# Substitutions in a minibinder against Glr2111

Our target is the Glr2111 protein from Cyanophyceae.

Target sequence: MKISLDQVAPVPVTHDPRLNKRVLVKDADARSNLKMLNHARMEPGESFRAHSHASMEEVFYFLEGQGEFCLGDQYLTVSAGDCVLVSAGTAQSCCNTGTRPLVFLAFGVAL

Starting minibinder: MTLKELKEAFEKAKTEEEYFKVLRDGLKFLKERIKEAKGEEDVEEIKEINLAIFRIFNIIYARGFVSEEYDELYEMWIKYKEEFKKVEKEIKSQ

The predicted pose of the binder on its target:
């Protein structure tokens, strides 16, 4: 299957419904433990709320902008080309610290 | 309170009670700095205060200290960020 970003309408983020995401790959599309692949965009000063996933690993890959990713109790600067692996149960949050949109992919693998 | 004092208090905090005190003090400081902001230098300081508060919320969550007060303070912070956006626009239009 092929999914183009411009064909996917934004939907609210479950744990922070003030933010939107585009779901490119859904749980139902995969026959593996792949849970989802999302595209997200945060405007300057926006952040997603701290949360964790007890039974899913999540990988973030940053496409543009600059932000700070909080991984557990670590603070990581993130920008285009950076990748963050979030182990199951680890707290995660992120804020856009730049002057441009922070754009990233997030995909999850169920444990 | 100053930004340096907020950061130092955060570095020293260890208990749930201490983290929530730092968070409450930080939000009060943020609100007052937004009200007093007059120029670009103030805008840049407020962005640093917001980053510090973001880190405090994340540590409280990571330590398992989430509560009804955490949720209330988070909503307060979101309102202050909305106020800041308006002040930022006014200052940048000068």
């Amino acid at each position: 299957m092929k999914i183009s970003l411009d064909q996917v309408a934004p939907v609210p983020v479950t744990h922070d419904p003030r933010l939107n995401k585009r779901v490119l790959v859904k749980d139902a599309d995969a026959r593996s433990n792949l849970k989802m692949l999302n595209h997200a965009r945060m405007e300057p000063g926006e952040s997603f709320r701290a949360h964790s996933h007890a039974s899913m690993e999540e990988v973030f890959y940053f496409l543009e902008g600059q932000g700070e990713f909080c991984l557990g109790d670590q603070y990581l600067t993130v920008s285009a080309g950076d990748c963050v692996l979030v182990s199951a149960g680890t707290a995660q949050s992120c804020c856009n610290t730049g002057t441009r949109p922070l754009v990233f992919l997030a995909f999850g693998v169920a444990l | 309170m100053t930004l340096k004092e907020l950061k130092e208090a955060f570095e020293k905090a260890k208990t749930e009670e201490e983290y929530f005190k730092v968070l409450r003090d930080g939000l009060k400081f943020l609100k007052e700095r937004i009200k007093e902001a007059k120029g670009e230098e103030d805008v840049e300081e407020i962005k640093e205060i917001n980053l510090a508060i973001f880190r405090i919320f994340n540590i409280i969550y990571a330590r398992g200290f989430v509560s009804e007060e955490y949720d209330e303070l988070y909503e307060m912070w979101i309102k202050y960020k909305e106020e800041f956006k308006k002040v930022e626009k006014e200052i940048k239009s000068q």

Every structure and every change in binding here comes from computation, not measurement.

## p.Phe10Ser and p.Lys81Leu

We begin with p.Phe10Ser and p.Lys81Leu in the binder, and the modelled interaction gets weaker. In helix 1, Phe10 rests against target Tyr75, a contact serine loses. In helix 4, Lys81 hydrogen-bonds to the target's Ser47 and Gly45 backbone, which leucine's side chain cannot do. Either loss could matter. The starting design remains the parent, the best design so far and the one we build on.

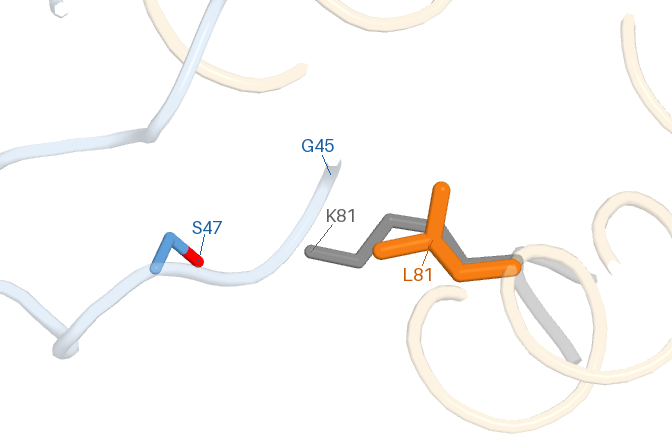
Binder substitution p.Lys81Leu beside target Gly45 and Ser47, with the old side chain gray, the new one orange and target residues blue. Here and below, any dashes link polar atoms that lie close in one sampled model; the text counts only contacts that most of the models share.

## p.Tyr61Ser

With p.Tyr61Ser alone, the modelled interaction becomes much weaker. From binder helix 3, Tyr61 lies against the target's loop residues Ala50, His51 and Ala91, and hydrogen-bonds to both backbone and side chain of target Ser52. Serine only grazes target Ala50. It still has a hydroxyl, but apparently lacks the reach and surface of the ring.

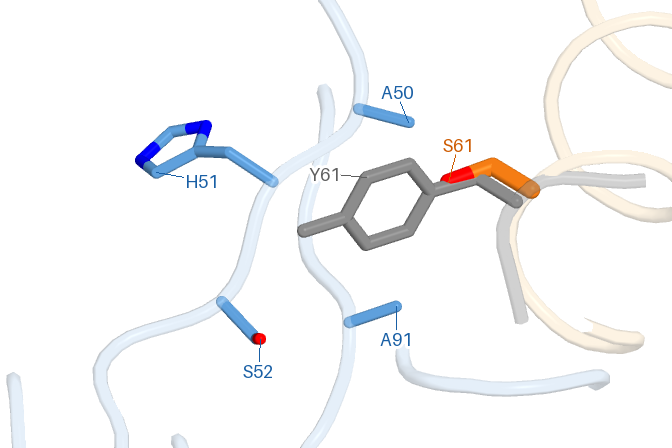
Binder p.Tyr61Ser with target Ala50, His51, Ser52 and Ala91.

## p.Ile59Arg

Next comes p.Ile59Arg, which leaves the modelled interaction about as strong as before. Where isoleucine in helix 3 simply touches target Asp73, arginine forms a salt bridge with it and a hydrogen bond to target Tyr75. Perhaps the cost of taking these polar groups out of water cancels the gain. We keep the parent.

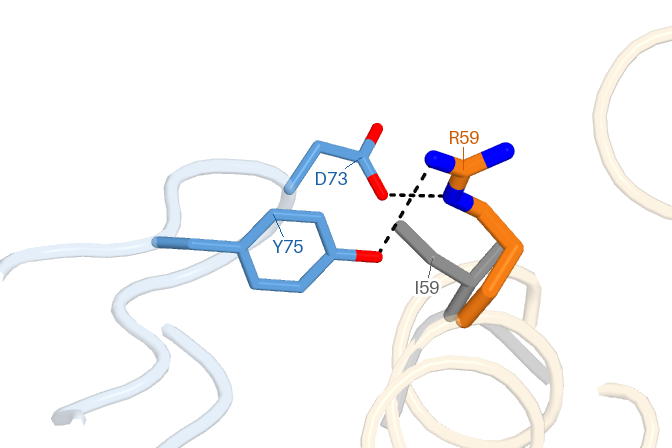
Binder p.Ile59Arg near target Asp73 and Tyr75.

## p.Leu51Lys and p.Arg55Met

Pairing p.Leu51Lys with p.Arg55Met in helix 3 weakens the modelled interaction sharply. The parent's Leu51 sits against target Glu68, while its Arg55 makes a salt bridge to that glutamate and leans on target Tyr75. The variant cannot be placed reliably, so its contacts are unknown. Losing the salt bridge is one plausible cause.

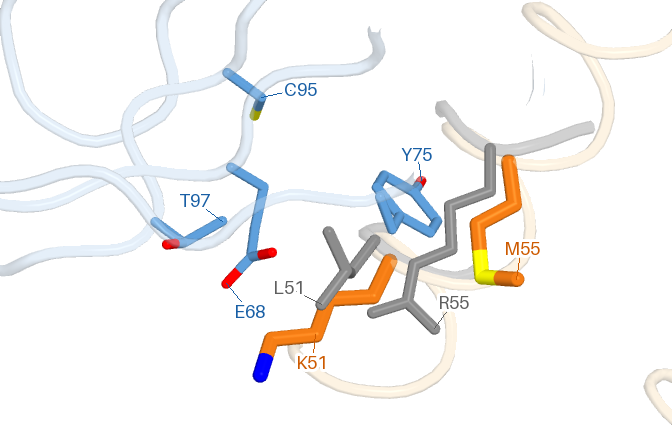
Binder p.Leu51Lys and p.Arg55Met with target Glu68, Tyr75, Cys95 and Thr97.

## p.Tyr61Met and p.Tyr74Leu

The variant carrying p.Tyr61Met and p.Tyr74Leu has a far weaker modelled interaction. Methionine cannot reproduce the hydrogen bonds from binder Tyr61 to target Ser52, and leucine replaces the helix 4 ring that lies against target Arg49. No dependable arrangement of the complex emerges, and we cannot divide the blame.

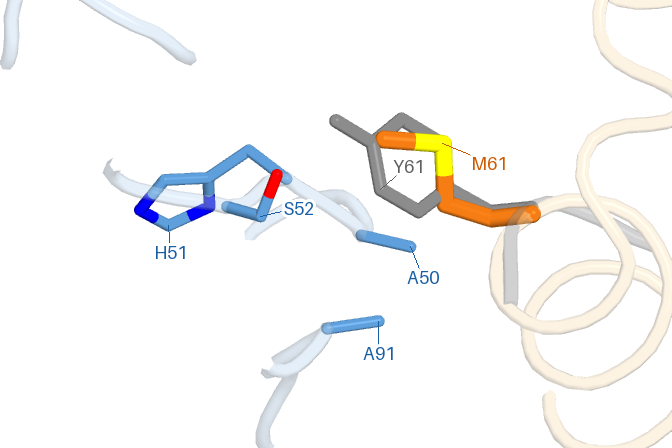
Binder p.Tyr61Met beside target Ala50, His51, Ser52 and Ala91.

## p.Arg63Lys and p.Ile78Gln

After p.Arg63Lys and p.Ile78Gln, the modelled interaction is essentially unchanged. Binder Arg63 only brushes target Asp73, so little seems lost when lysine makes no lasting contact. In helix 4, glutamine meets target Arg18 as isoleucine does. Neither substitution is carried forward.

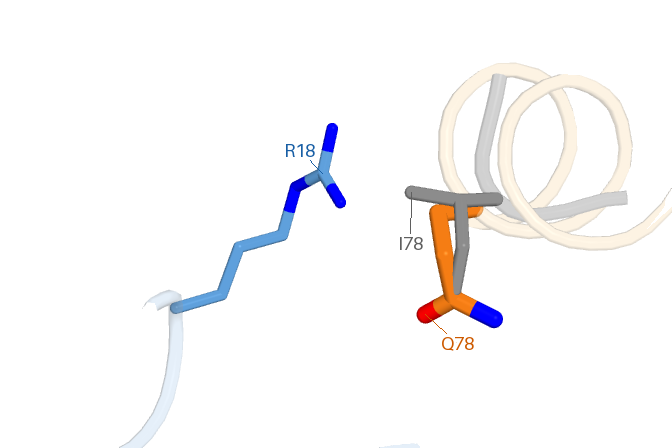
Binder p.Ile78Gln next to target Arg18.

## p.Tyr70Asp and p.Ile78Glu

Now take p.Tyr70Asp and p.Ile78Glu, both in helix 4: the modelled interaction gets stronger. Binder Tyr70 hardly reaches the target, whereas Asp70 hydrogen-bonds through its backbone to target Arg49. Binder Glu78 keeps the contact with target Arg18, although it approaches the like charge of target Asp16. Salt bridges also appear from binder Arg63 to target Asp73 and from binder Lys85 to target Glu46.

Extra negative charge may suit these arginine-bearing loops, but neither substitution can take the credit alone. This variant becomes the parent.

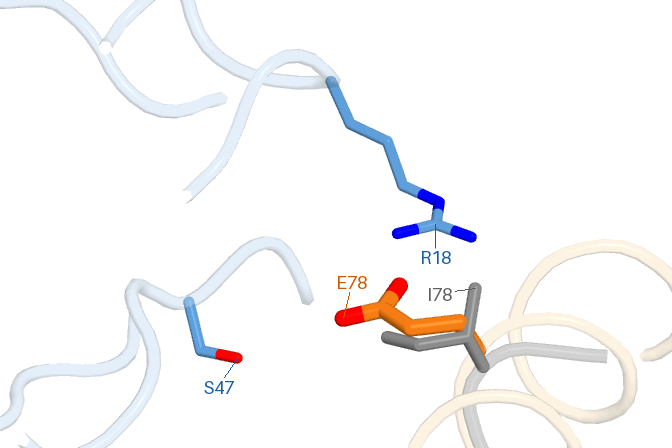
Binder p.Ile78Glu with target Arg18 and Ser47.

## p.Tyr61Val, p.Ala62Val and p.Glu78Tyr

Together, p.Tyr61Val, p.Ala62Val and p.Glu78Tyr hold the modelled interaction roughly level. Binder Val61 keeps only target Ala50 among the tyrosine's partners. Binder Val62 settles against target Gly72, which alanine merely skims, and binder Tyr78 still meets target Arg18. A gain at one position may be hiding a loss at another. The parent stays.

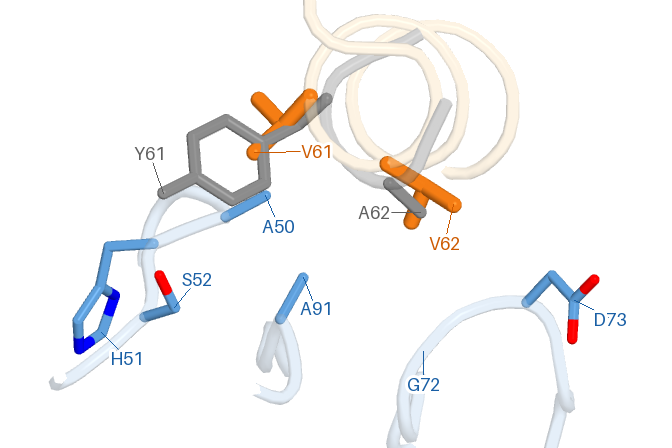
Binder p.Tyr61Val and p.Ala62Val among target Ala50, His51, Ser52, Gly72, Asp73 and Ala91.

## p.Arg55Ala, p.Asp70Asn and p.Glu75Arg

Combine p.Arg55Ala, p.Asp70Asn and p.Glu75Arg, and the modelled interaction gets much weaker. With no trustworthy placement for this variant, we reason from the parent. Alanine cannot keep the salt bridge to target Glu68, asparagine removes a negative charge near target Arg49, and arginine reverses the charge that pairs with target Arg18. Each could spoil the electrostatic match.

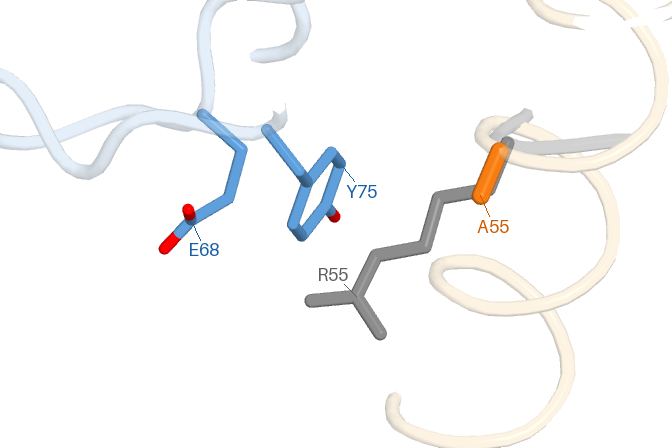
Binder p.Arg55Ala near target Glu68 and Tyr75.

## p.Tyr74Asn

On its own, p.Tyr74Asn gives a weaker modelled interaction. Both side chains contact target Arg49, so a change of partners does not explain the result. A broad aromatic ring probably offers arginine a better surface than a small amide does.

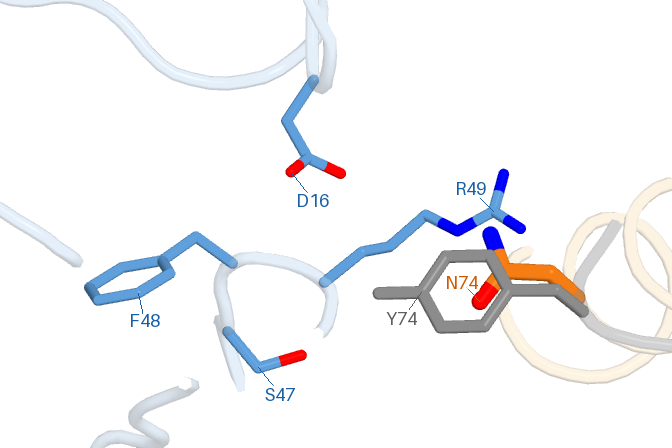
Binder p.Tyr74Asn with target Asp16, Ser47, Phe48 and Arg49.

## p.Leu51Val, p.Ile59Leu and p.Glu75Asp

The substitutions p.Leu51Val, p.Ile59Leu and p.Glu75Asp make the modelled interaction weaker. Binder Asp75 preserves the salt bridge to target Arg18, but binder Val51 and Leu59 now scarcely reach target Glu68 and Asp73, respectively. New contacts appear elsewhere, including a hydrogen bond from binder Tyr74 to target Ser47. Looser packing along helix 3 may outweigh them, even though every substitution is chemically conservative.

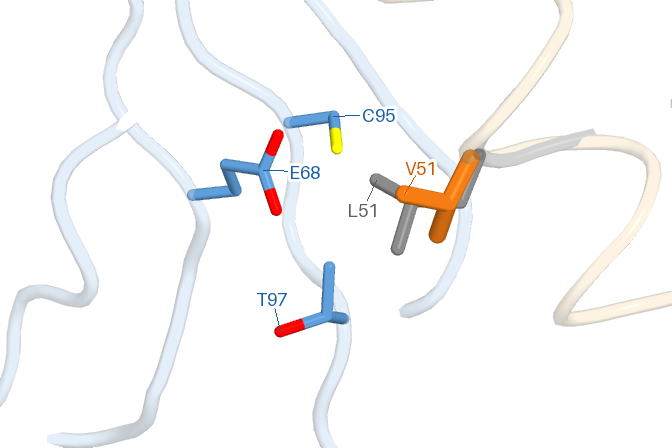
Binder p.Leu51Val beside target Glu68, Cys95 and Thr97.

## p.Tyr61His, p.Asp71Thr and p.Lys85Ser

With p.Tyr61His, p.Asp71Thr and p.Lys85Ser, the modelled interaction weakens. Histidine retains the ring contacts with target Ala50, His51 and Ala91, but not the hydrogen bonds to target Ser52. Threonine reduces the salt bridge with target Arg49 to a hydrogen bond, and serine gives up the bridge to target Glu46. Any of these polar losses could contribute.

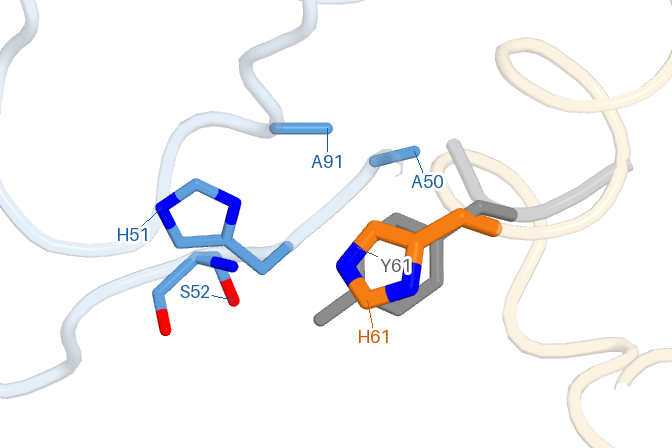
Binder p.Tyr61His with target Ala50, His51, Ser52 and Ala91.

## p.Ala62Val

Here p.Ala62Val comes by itself, and the modelled interaction grows stronger. Alanine in helix 3 makes only glancing contact with target Gly72, Asp73 and Ala91, while valine rests against that glycine. Its extra methyl groups plausibly fill space beside a loop residue that has no side chain. The gain comes despite losing the salt bridge from binder Arg63 to target Asp73, and it suggests that Val62 offsets a loss in the earlier variant with p.Tyr61Val. We carry Val62 into the new parent.

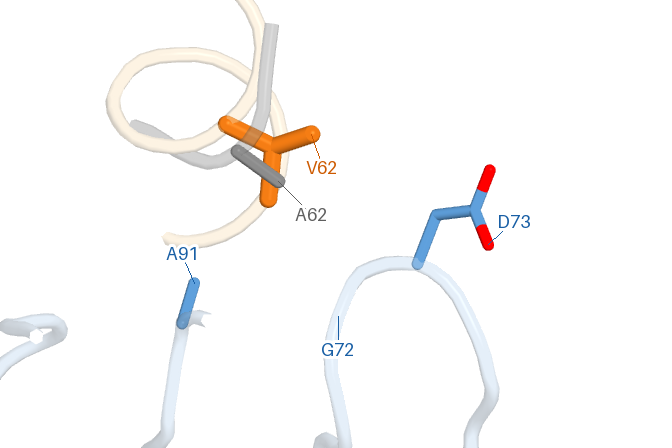
Binder p.Ala62Val near target Gly72, Asp73 and Ala91.

## p.Tyr61Val, p.Val62Ala and p.Lys89Ala

Applying p.Tyr61Val, p.Val62Ala and p.Lys89Ala leaves the modelled interaction weaker. Binder Val61 again reaches only target Ala50, and this time binder position 62 also loosens its contact with target Gly72. Binder position 89 has no stable partner with either side chain, so the helix 3 substitutions are the likelier causes.

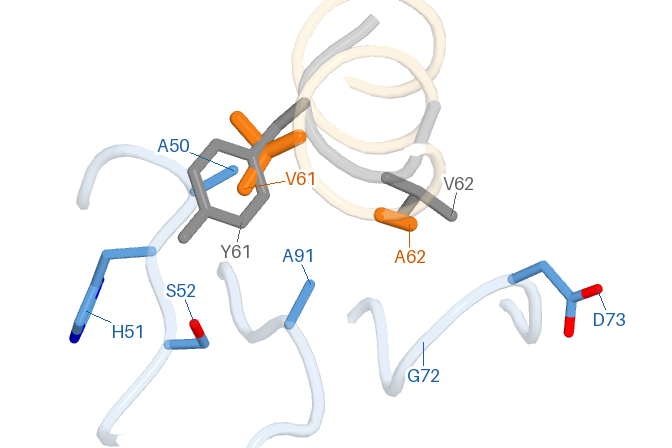
Binder p.Tyr61Val and p.Val62Ala among target Ala50, His51, Ser52, Gly72, Asp73 and Ala91.

## p.Ala52Val, p.Asn58His and p.Ile59Met

The variant with p.Ala52Val, p.Asn58His and p.Ile59Met, all in helix 3, shows a stronger modelled interaction. Binder Asn58 touches target Cys70 and hydrogen-bonds to the target's Ser93 and Gly72 backbone. Histidine preserves all of this and extends to target Ala91 and Gln92. Binder Met59 maintains the contact with target Asp73, and binder position 52 still has no steady partner.

Elsewhere, binder Tyr61 gains packing against target Ser52, while binder Val62 eases away from target Gly72 and binder Lys85 loses its salt bridge. A ring that adds surface while keeping hydrogen bonds is an attractive explanation, though no variant isolates it. All three substitutions pass into the parent.

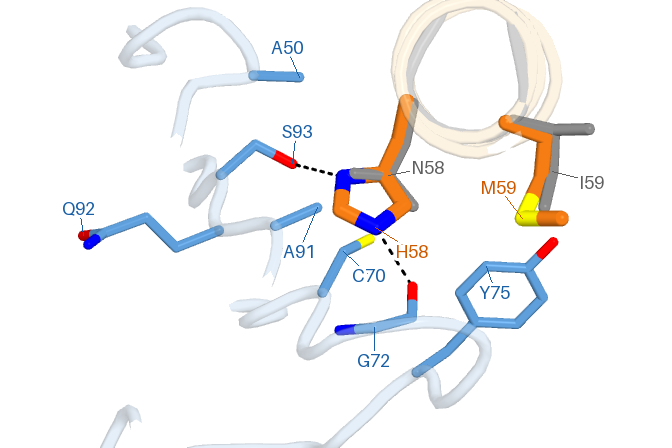
Binder p.Asn58His and p.Ile59Met with target residues including Cys70, Gly72, Ala91, Gln92 and Ser93.

## p.Arg55Leu and p.Tyr61Gln

When p.Arg55Leu joins p.Tyr61Gln, the modelled interaction gets far weaker. Leucine still lies against target Tyr75 but cannot form the salt bridge to target Glu68. Glutamine contacts target Ala50 and His51 but loses target Ser52 and Ala91. Partial packing seems a poor replacement for side chains that supply both surface and polar bonds.

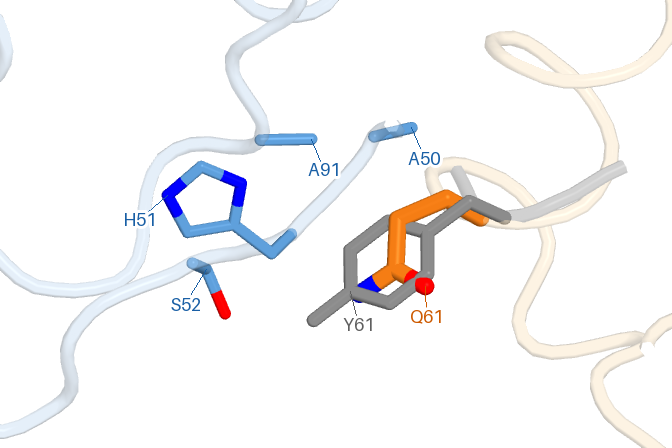
Binder p.Tyr61Gln beside target Ala50, His51, Ser52 and Ala91.

## p.Phe10Met, p.Phe54Glu and p.Val62Ser

Introducing p.Phe10Met, p.Phe54Glu and p.Val62Ser greatly weakens the modelled interaction. Binder positions 10 and 62 make only faint contacts before and after. Binder Phe54, however, spreads from helix 3 across the target's strand residues Ser47, Cys70, Ser93, Cys94 and Cys95. Glutamate keeps target Cys95 and hydrogen-bonds to target Ser93, but it covers less surface and brings a negative charge close to target Glu68. That makes it the leading suspect.

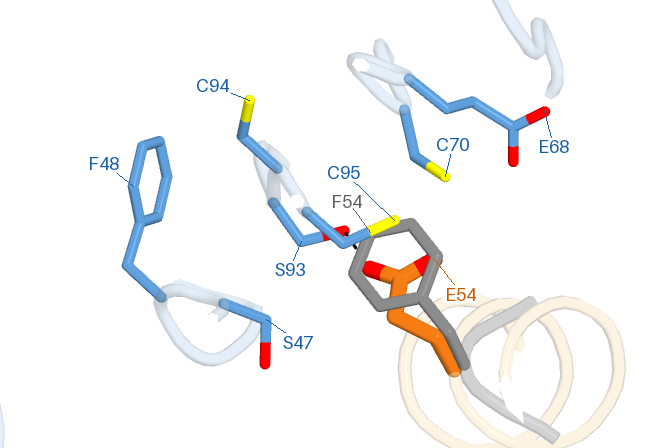
Binder p.Phe54Glu with target residues including Ser47, Glu68, Cys70, Ser93 and Cys95.

## p.Phe54Leu and p.Tyr74Gln

For p.Phe54Leu with p.Tyr74Gln, the modelled interaction is much weaker. Leucine is hydrophobic, yet it retains only target Cys70 and Cys95 from the phenylalanine's patch. Glutamine stays against target Arg49 but lacks the hydrogen bond that the parent's Tyr74 makes to target Ser47. Target Arg49 also loses its bonds to binder Asp70 and pairs with binder Glu75. Both rings may matter, though their shares cannot be separated here.

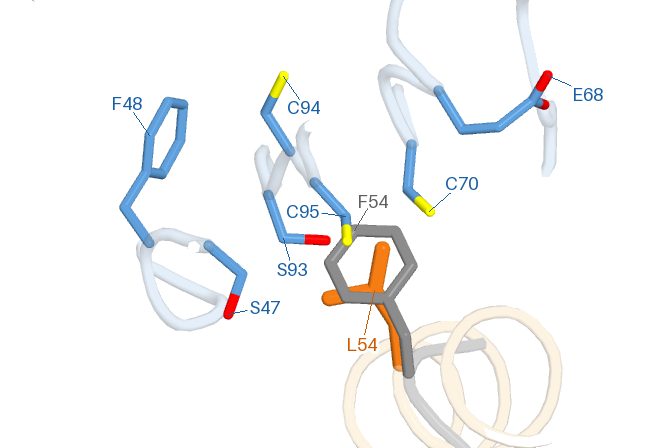
Binder p.Phe54Leu with target residues including Ser47, Cys70, Ser93, Cys94 and Cys95.

## p.Asp70Tyr

The reversion p.Asp70Tyr makes little difference to the modelled interaction. The parent's Asp70 has both a backbone hydrogen bond and a salt bridge to target Arg49, whereas tyrosine just brushes target Ala50. Binder Glu75 picks up a salt bridge to that arginine, which may compensate. The parent keeps Asp70.

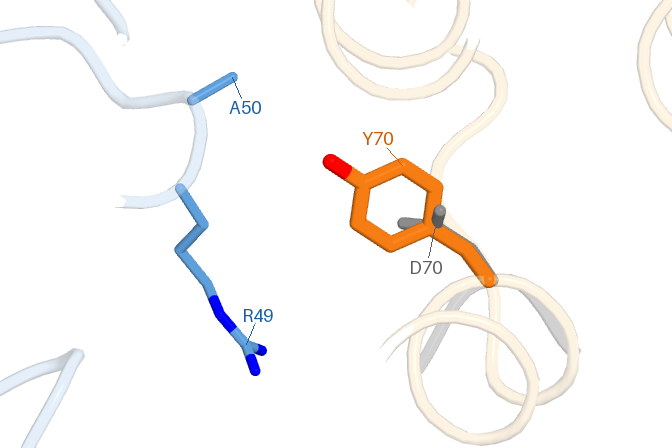
Binder p.Asp70Tyr near target Arg49 and Ala50.

## The resulting design and what the predictions favor

The best design overall carries p.Ala52Val, p.Asn58His, p.Ile59Met, p.Ala62Val, p.Tyr70Asp and p.Ile78Glu. Its modelled interaction is far stronger than that of the starting design, and its interface is predicted with confidence.

Final minibinder: MTLKELKEAFEKAKTEEEYFKVLRDGLKFLKERIKEAKGEEDVEEIKEINLVIFRIFHMIYVRGFVSEEDDELYEMWEKYKEEFKKVEKEIKSQ

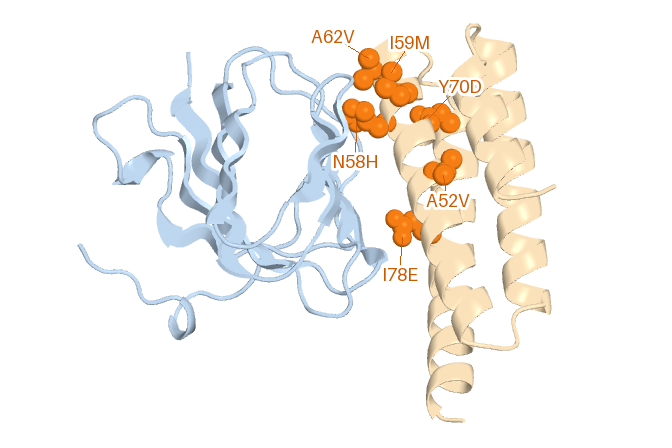
The whole final complex, with the target pale blue, the binder pale orange and side chains that differ from the start as orange spheres.

So what does this target want? Along binder helix 3, the predictions favor Phe54 covering the target strands around Cys70 and Cys95, Arg55 pairing with target Glu68, and Leu51 resting against the same glutamate. They favor tyrosine at binder position 61, with a ring for the target loops and hydrogen bonds to target Ser52. Binder Val62 is the one improvement shown in isolation, while His58 is favored as part of a set with Val52 and Met59.

Along binder helix 4, they favor an aromatic Tyr74 against target Arg49, with acidic side chains around it. The binder's Asp71 and Glu75 pair with target Arg49 and Arg18, respectively, and its Lys81 supplies hydrogen bonds to target Gly45 and Ser47, although these three are only ever changed alongside other positions. Binder positions 70 and 78 appear more tolerant.

The predictions argue against shrinking the binder's aromatic residues at 54, 61 and 74, removing the charge of its Arg55, or facing target Glu68 or Arg18 with a like charge. Nor does an added salt bridge guarantee a gain. They most favor side chains that fit closely while preserving the polar bonds at the center of the interface.